Side-chain changes in a minibinder against a DUF1684 protein

The target is a DUF1684 domain-containing protein from a Flavobacteriales bacterium. The site is built largely from loops and mixes acidic side chains with several tyrosines.

Target sequence: MMLRGLIALLFIGKLFSAQAQASNEQWLTGLNAYWEEINAEYSDPMHSPLLAEDRSHFTELERFEPNSTFAVTAQFKAKKGKEFGMRTSTDRMPIYQTVGRLSFKINGKKYKLTAYRNVELGKQEEYANYYFVPFTDLTNGDDTYGGGRYIDLEGPLEKNVALDFNRAYNPYCAYNAKYSCPVPPSGNHLNIKVLAGVKMAHE

Starting binder, 71 residues: NEEAKEKLRRDRRRFVRRMFAYPEVTKEDRKEIFALVKEKLDGDDVAEGREVLLEWKEKLDKEAEERKARQ

Modelled complex:
């Protein structure tokens, strides 16, 4: 009886470890595919925000090491706000709309971000479920672009939303000041270092 | 062929999102781009559909450069 119990406990421990490893591998596979596609875009003259000289030397975006601490499940509370002009790096104020609040934890501490939609883009059925989460955190101007970073969400936002900061990307303005880029609203500031996603390329 | 069409759909999607980075892009411009690319997709003219996007990209980049030069 005691020997069987010991063997069962060891077997159970191995199952948990293998299951956790498989789930982590699936997450990393998806994350790597996402960045491979973005890196391909940055190499492509059609899509790249890079100056031609910078594009000619481009291989991949510099990123933090993948960190599952910053891949969270957020609780989404839908709250449709008034349409408003979102500030940008230029005089443009494109029309956005609040769609709700994302509440989540990082290392046991609570945080919130507001999710938005671009009103004009969302009128097209193909993009009706595209959402935008601009944010700032304590890495901006040090390890990351000083103007903040973006996360895109797709699909109907249900009660629980995967919010993965390892997928955070730069505004095009990080690479070329010619662009007109949304400025993260002051309410979308995280008082923590988000050590995940894209870093600022050093030139 | 279906892979090439799917790539063009992804290119169009990403291009649309990027149009908001170009302050000179109008609503009429966005309608024109969608219509032209849809026509090429429907006709299996993937290379021509990609050319629509490339021509727009070059035009927008040139206009952005000229705008900055005036400031």
């Amino acid at each position: 009886m005691m020997l069987r119990g010991l063997i069962a406990l060891l077997f159970i421990g191995k199952l948990f470890s293998a299951q956790a490893q498989a789930s982590n591998e699936q997450w990393l596979t998806g994350l790597n595919a996402y960045w491979e596609e973005i890196n391909a875009e940055y190499s492509d003259p059609m899509h790249s925000p890079l100056l031609a000289e910078d594009r000619s030397h481009f291989t991949e975006l510099e990123r933090f090491e993948p960190n599952s601490t910053f891949a969270v499940t957020a609780q989404f509370k839908a709250k449709k706000g008034k349409e408003f002009g979102m500030r940008t790096s230029t005089d443009r104020m494109p029309i956005y709309q609040t769609v709700g609040r994302l509440s989540f934890k990082i290392n046991g501490k609570k945080y919130k971000l507001t999710a938005y939609r671009n009103v004009e883009l969302g009128k097209q059925e193909e993009y009706a479920n595209y959402y935008f989460v601009p944010f700032t955190d304590l890495t901006n101007g040090d390890d990351t672009y000083g103007g903040g970073r973006y996360i895109d969400l797709e699909g109907p936002l249900e009660k629980n939303v995967a919010l993965d900061f390892n997928r955070a990307y730069n505004p095009y303005c990080a690479y070329n000041a010619k662009y007109s880029c949304p400025v993260p609203p002051s309410g979308n500031h995280l008082n923590i270092k988000v050590l995940a996603g894209v870093k600022m390329a050093h030139e | 062929n279906e892979e090439a069409k799917e790539k063009l759909r992804r290119d169009r999607r990403r291009f649309v999102r990027r149009m908001f980075a170009y302050p000179e892009v109008t609503k009429e411009d966005r309608k024109e781009i969608f219509a032209l690319v849809k026509e090429k997709l429907d006709g299996d003219d993937v290379a021509e559909g990609r050319e629509v996007l490339l021509e727009w990209k070059e035009k927008l980049d040139k206009e952005a450069e000229e705008r900055k030069a005036r400031q």

The binder has three helices. The first, rich in arginine, lies along target Glu37, Glu41 and Tyr127 and ends near target Tyr179 and Ser180. The second passes target Glu120, and the third runs from target Met46 to Lys178. Nothing here is measured: structures and outcomes alike are computational predictions. Each round is compared with the reference, the best design up to that point.

Round 1. Arg12Thr/Phe15Tyr/Leu54Glu/Glu65Trp underperforms the starting design in silico. In the reference, binder Arg12 and Glu65 form salt bridges with target Glu126 and Lys178, while binder Leu54 rests on target Met46. The variant cannot be placed reliably. Removing these charge pairs and putting a carboxylate beside methionine could both be costly, but their effects cannot be separated.

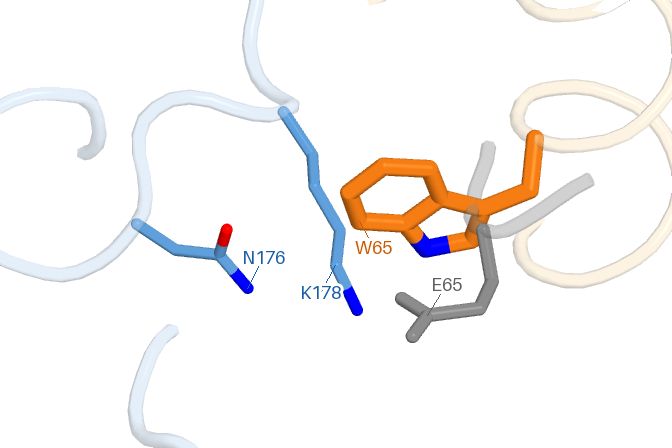
Glu65Trp, overlaid on the reference pose near target Asn176 and Lys178, with the old side chain gray, the new one orange and target residues blue. These views use one predicted model apiece and draw its polar contacts as dashes; only those that persist from model to model count as bonds in the text.

Round 2. Phe15Tyr/Arg67Lys is predicted to destabilize the complex. Binder Phe15, in helix 1, only grazes target His47, and binder Arg67, in helix 3, hydrogen-bonds to the backbone of target Lys178. The shorter lysine might miss that bond, though the variant's pose is too uncertain to tell.

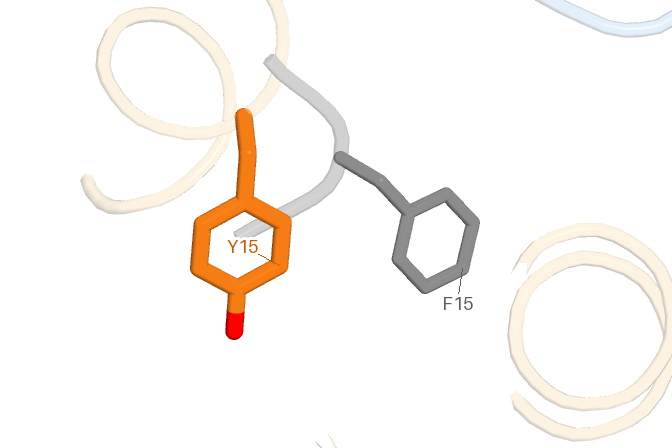
Phe15Tyr, with no target residue near enough to be drawn.

Round 3. With Phe20Ser/Phe34Tyr/Arg50Glu/Ala64Ile, the design underperforms in silico, and no dependable pose emerges. Serine would give up the packing of binder Phe20 against target Asn118, Glu120 and Leu121. Glutamate at binder position 50 would face target Asp44 with a like charge where arginine makes a salt bridge. Either is a plausible cause, and the other two changes may contribute.

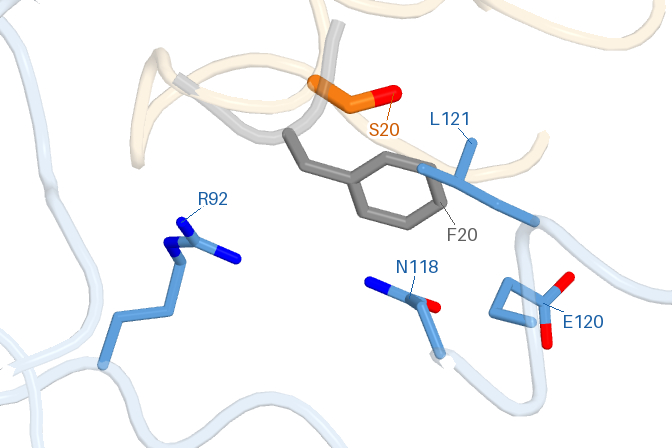
Phe20Ser beside target Arg92, Asn118, Glu120 and Leu121.

Round 4. Phe20Leu alone leaves predicted stability about the same. The smaller leucine, near the end of helix 1, only brushes target Arg92 and Leu121. Binder Asp11 loses its hold on target Met46 and His47, while binder Phe34 reaches target Leu121 and binder Asp61 pairs with target Lys178. These shifts may cancel, and the starting design remains the reference.

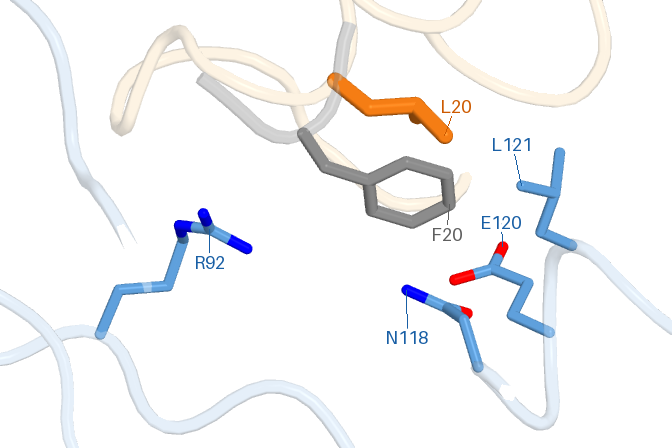
Phe20Leu with target Arg92, Asn118, Glu120 and Leu121.

Round 5. Ala21Gln/Glu65Asp is predicted to stabilize the complex greatly and becomes the reference. At the tip of helix 1, Gln21 keeps alanine's backbone hydrogen bond to target Ser180. Its longer side chain lies against target Tyr172 and Cys181, in place of Tyr179, and bonds to the Tyr172 backbone. Binder Arg13 and Arg18 also gain salt bridges to target Glu154 and Asp152. Binder Asp65 merely retains the charge pair with target Lys178, so glutamine seems the likelier contributor, although it is not tested alone.

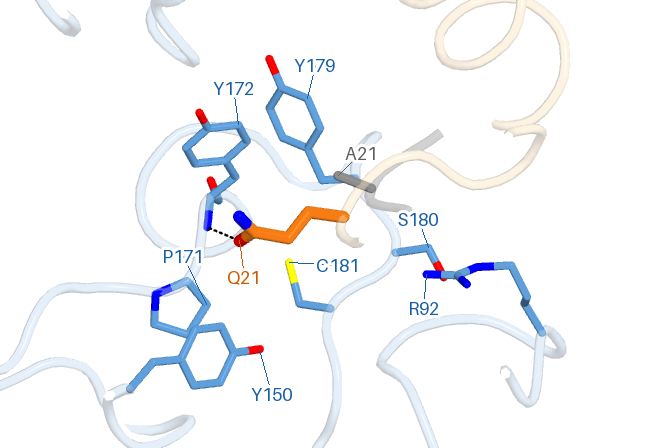
Ala21Gln among target residues including Tyr172, Tyr179, Ser180 and Cys181.

Round 6. Leu53Trp/Ala64Gly underperforms the new reference by a wide margin in silico. Both positions lie in helix 3, where Leu53 touches target Met46 and Ala64 touches target Lys178. With no trustworthy pose to inspect, one can only infer that the indole crowds the methionine or that glycine loosens the helix.

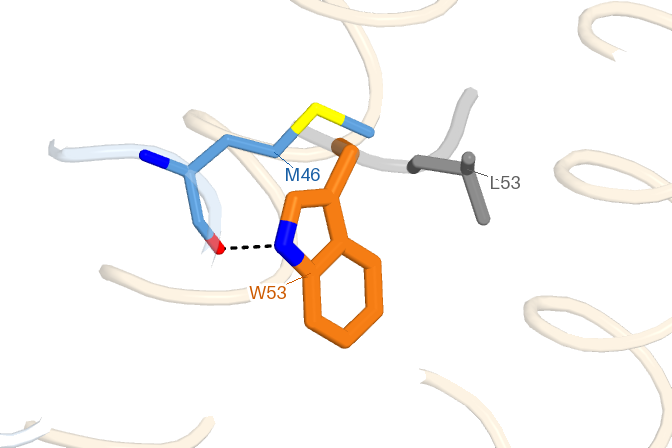
Leu53Trp next to target Met46.

Round 7. Phe20Leu, now on the Gln21 background, is predicted to destabilize the complex. In this reference the binder's ring sits against target Phe132, Tyr150 and Pro182, whereas leucine settles on target Leu121. The salt bridges from binder Arg13 to target Glu154 and from binder Arg18 to target Asp152 also disappear. The contrast with round 4 suggests that the ring's value depends on where it is seated.

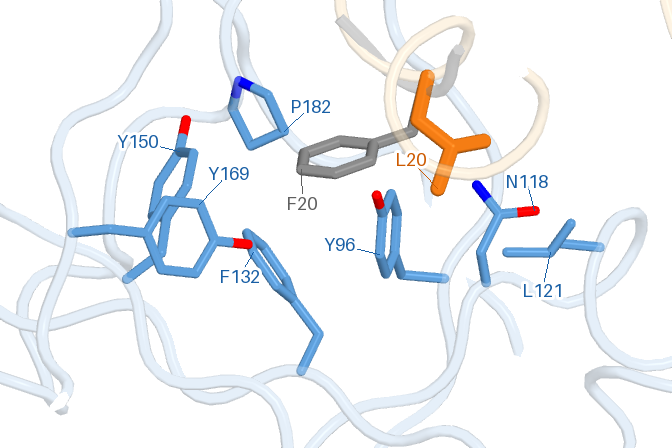
Phe20Leu amid target residues including Leu121, Phe132, Tyr150 and Pro182.

Round 8. Tyr22Trp underperforms severely in silico. In the loop after helix 1, either ring leans on target Tyr179. Farther away, binder Arg13 loses its backbone hydrogen bond to target Tyr127, and binder Phe34 leaves target Glu126. The larger ring may disturb the fit, but the contacts hardly explain so large an effect.

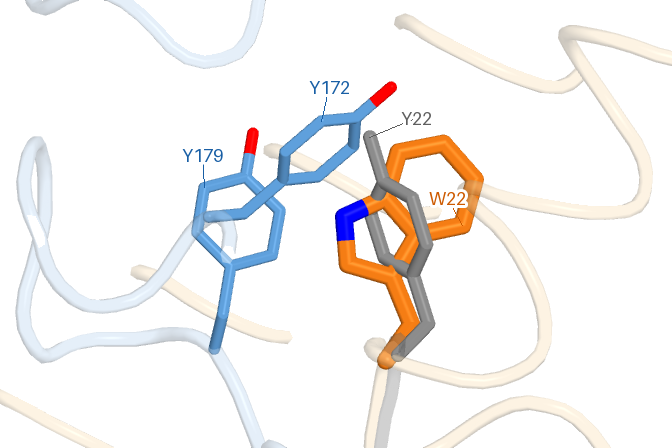
Tyr22Trp alongside target Tyr172 and Tyr179.

Round 9. Arg13Trp/Gln21Ile/Arg30His/Arg50Glu is predicted to be strongly destabilizing, and the binder shifts on the target. Its Trp13 finds target Leu121, Tyr127 and Tyr130 but forfeits the salt bridge to Glu154. Binder Ile21 still touches target Tyr172, yet has no amide for bonding to its backbone. Binder His30 meets target Glu120, and binder Glu50 stays on target Met46. Nonpolar contact seems a poor exchange for these polar links, though no single change can be blamed.

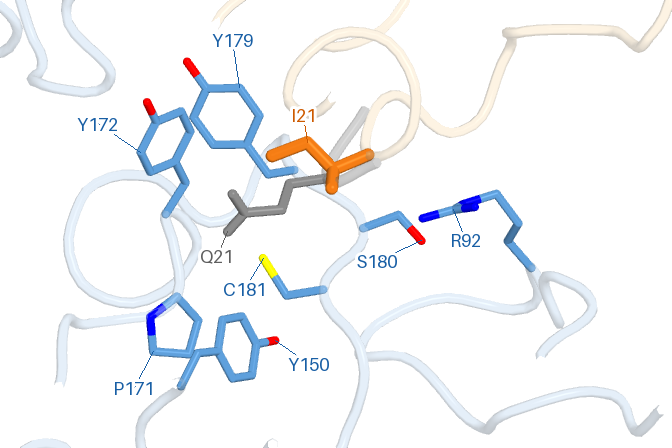
Gln21Ile with target neighbors including Tyr172, Tyr179, Ser180 and Cys181.

Round 10. In silico, Arg13Met/Arg17Tyr heavily underperforms the reference and yields no reliable pose. In helix 1, methionine cannot reproduce the charge pair between Arg13 and target Glu154. A rigid tyrosine may also fit badly where binder Arg17 lies against target Tyr130.

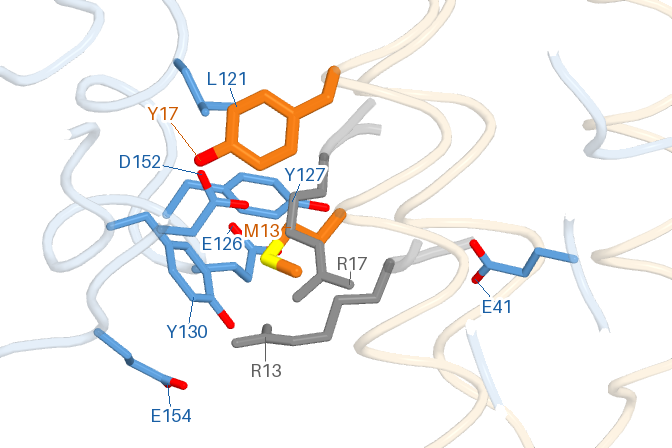
Arg13Met/Arg17Tyr facing target residues including Tyr127, Tyr130, Asp152 and Glu154.

Round 11. Arg17Ile outperforms the reference in silico and is carried forward. Binder Arg17 pairs with target Asp152 in the starting design, but by now it only rests on target Tyr130. Isoleucine keeps that contact, perhaps without the cost of confining a flexible, unpaired charge. Elsewhere, binder Leu54 picks up target Pro45, while binder Arg14 loses its salt bridge to target Glu37 and binder Phe20 leaves target Tyr150.

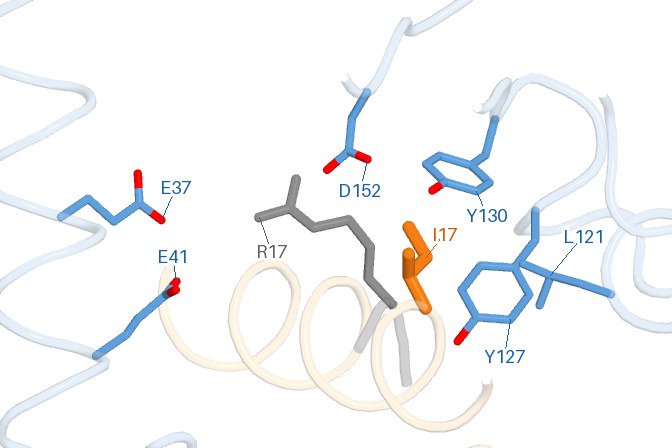
Arg17Ile near target residues including Leu121, Tyr127, Tyr130 and Asp152.

Round 12. For Gln21Gly/Ala47Glu, the prediction is a much less stable complex, with no well-defined pose. Binder Ala47, in helix 3, makes no lasting contact with the target, whereas glycine removes the side chain that engages target Tyr172 and Cys181. That points toward position 21, without excluding an effect of the new glutamate.

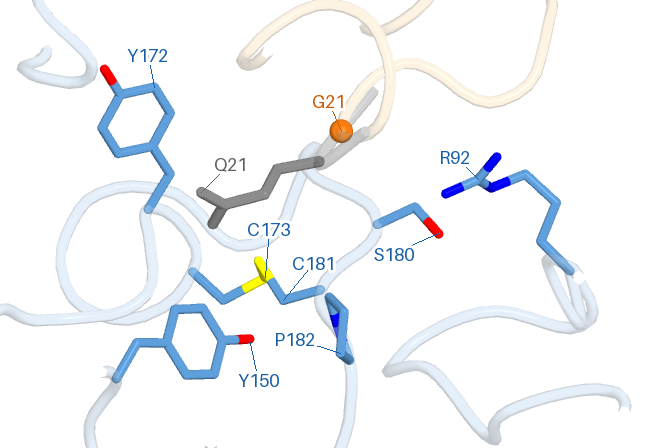
Gln21Gly amid target residues including Tyr172, Ser180 and Cys181.

Round 13. Phe20Leu/Gly43Ala/Asp65Glu/Arg67His is predicted to stabilize the complex, and all four changes enter the reference. Binder Phe20 has by now moved onto target Asn118 and Leu121, and leucine preserves both contacts and the backbone bond to target Arg92. Binder Glu65 engages target Lys178 as aspartate does, and binder Asp61 adds packing there. Neither Ala43 nor His67 of the binder steadily touches the target. Alanine might firm up helix 2, but the nearly unchanged contacts leave the gain unexplained.

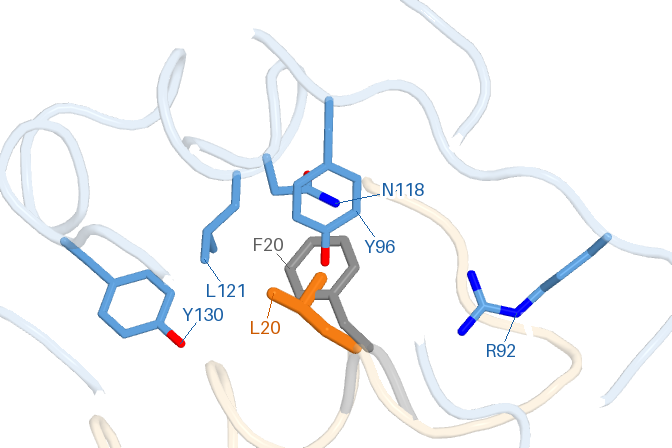
Phe20Leu surrounded by target Arg92, Tyr96, Asn118, Leu121 and Tyr130.

Round 14. Pro23Glu/Lys57Leu is predicted to destabilize the complex sharply. In the binder's loop, Glu23 adds a hydrogen bond to target Thr90 but gives up proline's rigidity. In helix 3, Leu57 keeps target Met46 while losing His47 and the bond to the Ser48 backbone. Binder Arg18 also lets go of target Asp152 and Tyr169. A looser loop, the missing lysine amine or both could be responsible.

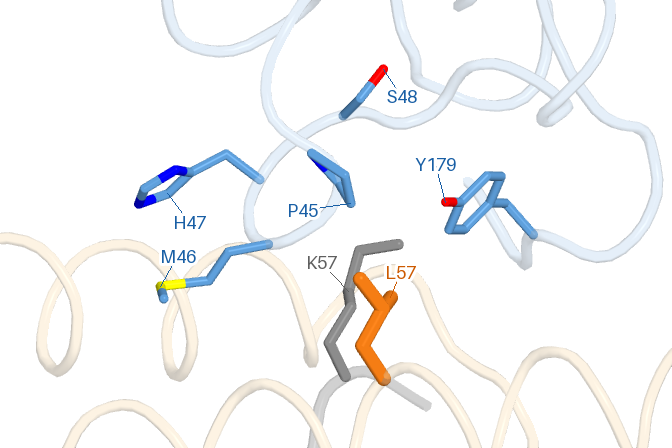
Lys57Leu with target Pro45, Met46, His47, Ser48 and Tyr179.

Round 15. Tyr22Phe/Arg30Ile underperforms in silico. Binder Phe22 remains against target Tyr179, but its backbone no longer bonds to target Arg92. In helix 2, Ile30 scarcely reaches target Leu121, on which the longer arginine rests. Either loss might account for the decline.

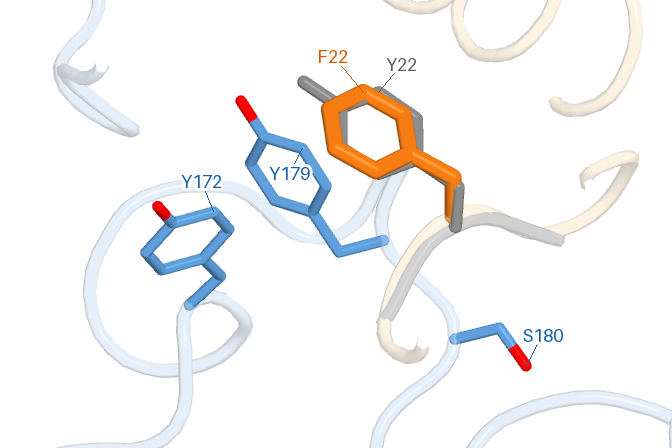
Tyr22Phe beside target Tyr172, Tyr179 and Ser180.

The best design of the series comes from round 13 and far outperforms the start in silico. It carries Arg17Ile/Phe20Leu/Ala21Gln/Gly43Ala/Arg67His, with position 65 back at glutamate.

Final binder: NEEAKEKLRRDRRRFVIRMLQYPEVTKEDRKEIFALVKEKLDADDVAEGREVLLEWKEKLDKEAEEHKARQ

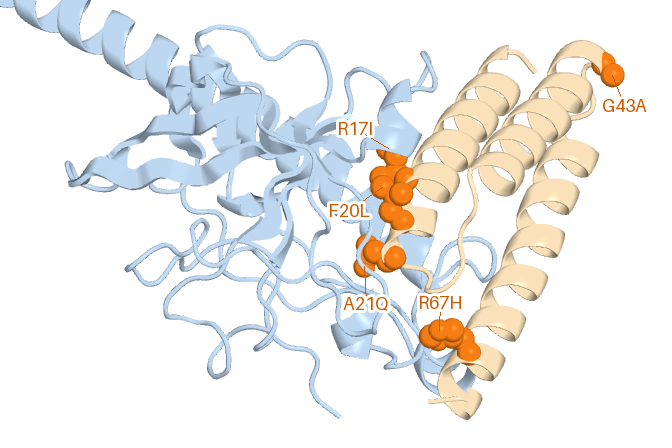
The whole final complex, with the target pale blue, the binder pale orange and side chains that differ from the start as orange spheres.

The predictions favor a binder anchored by helix 1 and the loop after it. Position 21 suits glutamine, which can both lie against target Tyr172 and bond to its backbone. Arginines at 13, 14 and 18 complement target Glu154, Glu41 and Asp152, while isoleucine is preferred to an unpaired arginine at 17, over target Tyr130. Position 20 takes a hydrophobic side chain, phenylalanine or leucine according to its seating, and the loop fares best with Tyr22 and Pro23.

On helix 3, the favored arrangement has Arg50, Leu53, Leu54 and Lys57 around the target's Met46 loop, with acids at 61 and 65 and alanine at 64 beside target Lys178. The clearest thing to avoid is tryptophan at 22. Combined changes also argue against stripping the polar groups from 13, 21 or 57, reversing the charge at 50, adding bulk at 53 and placing glycine at helical contact positions.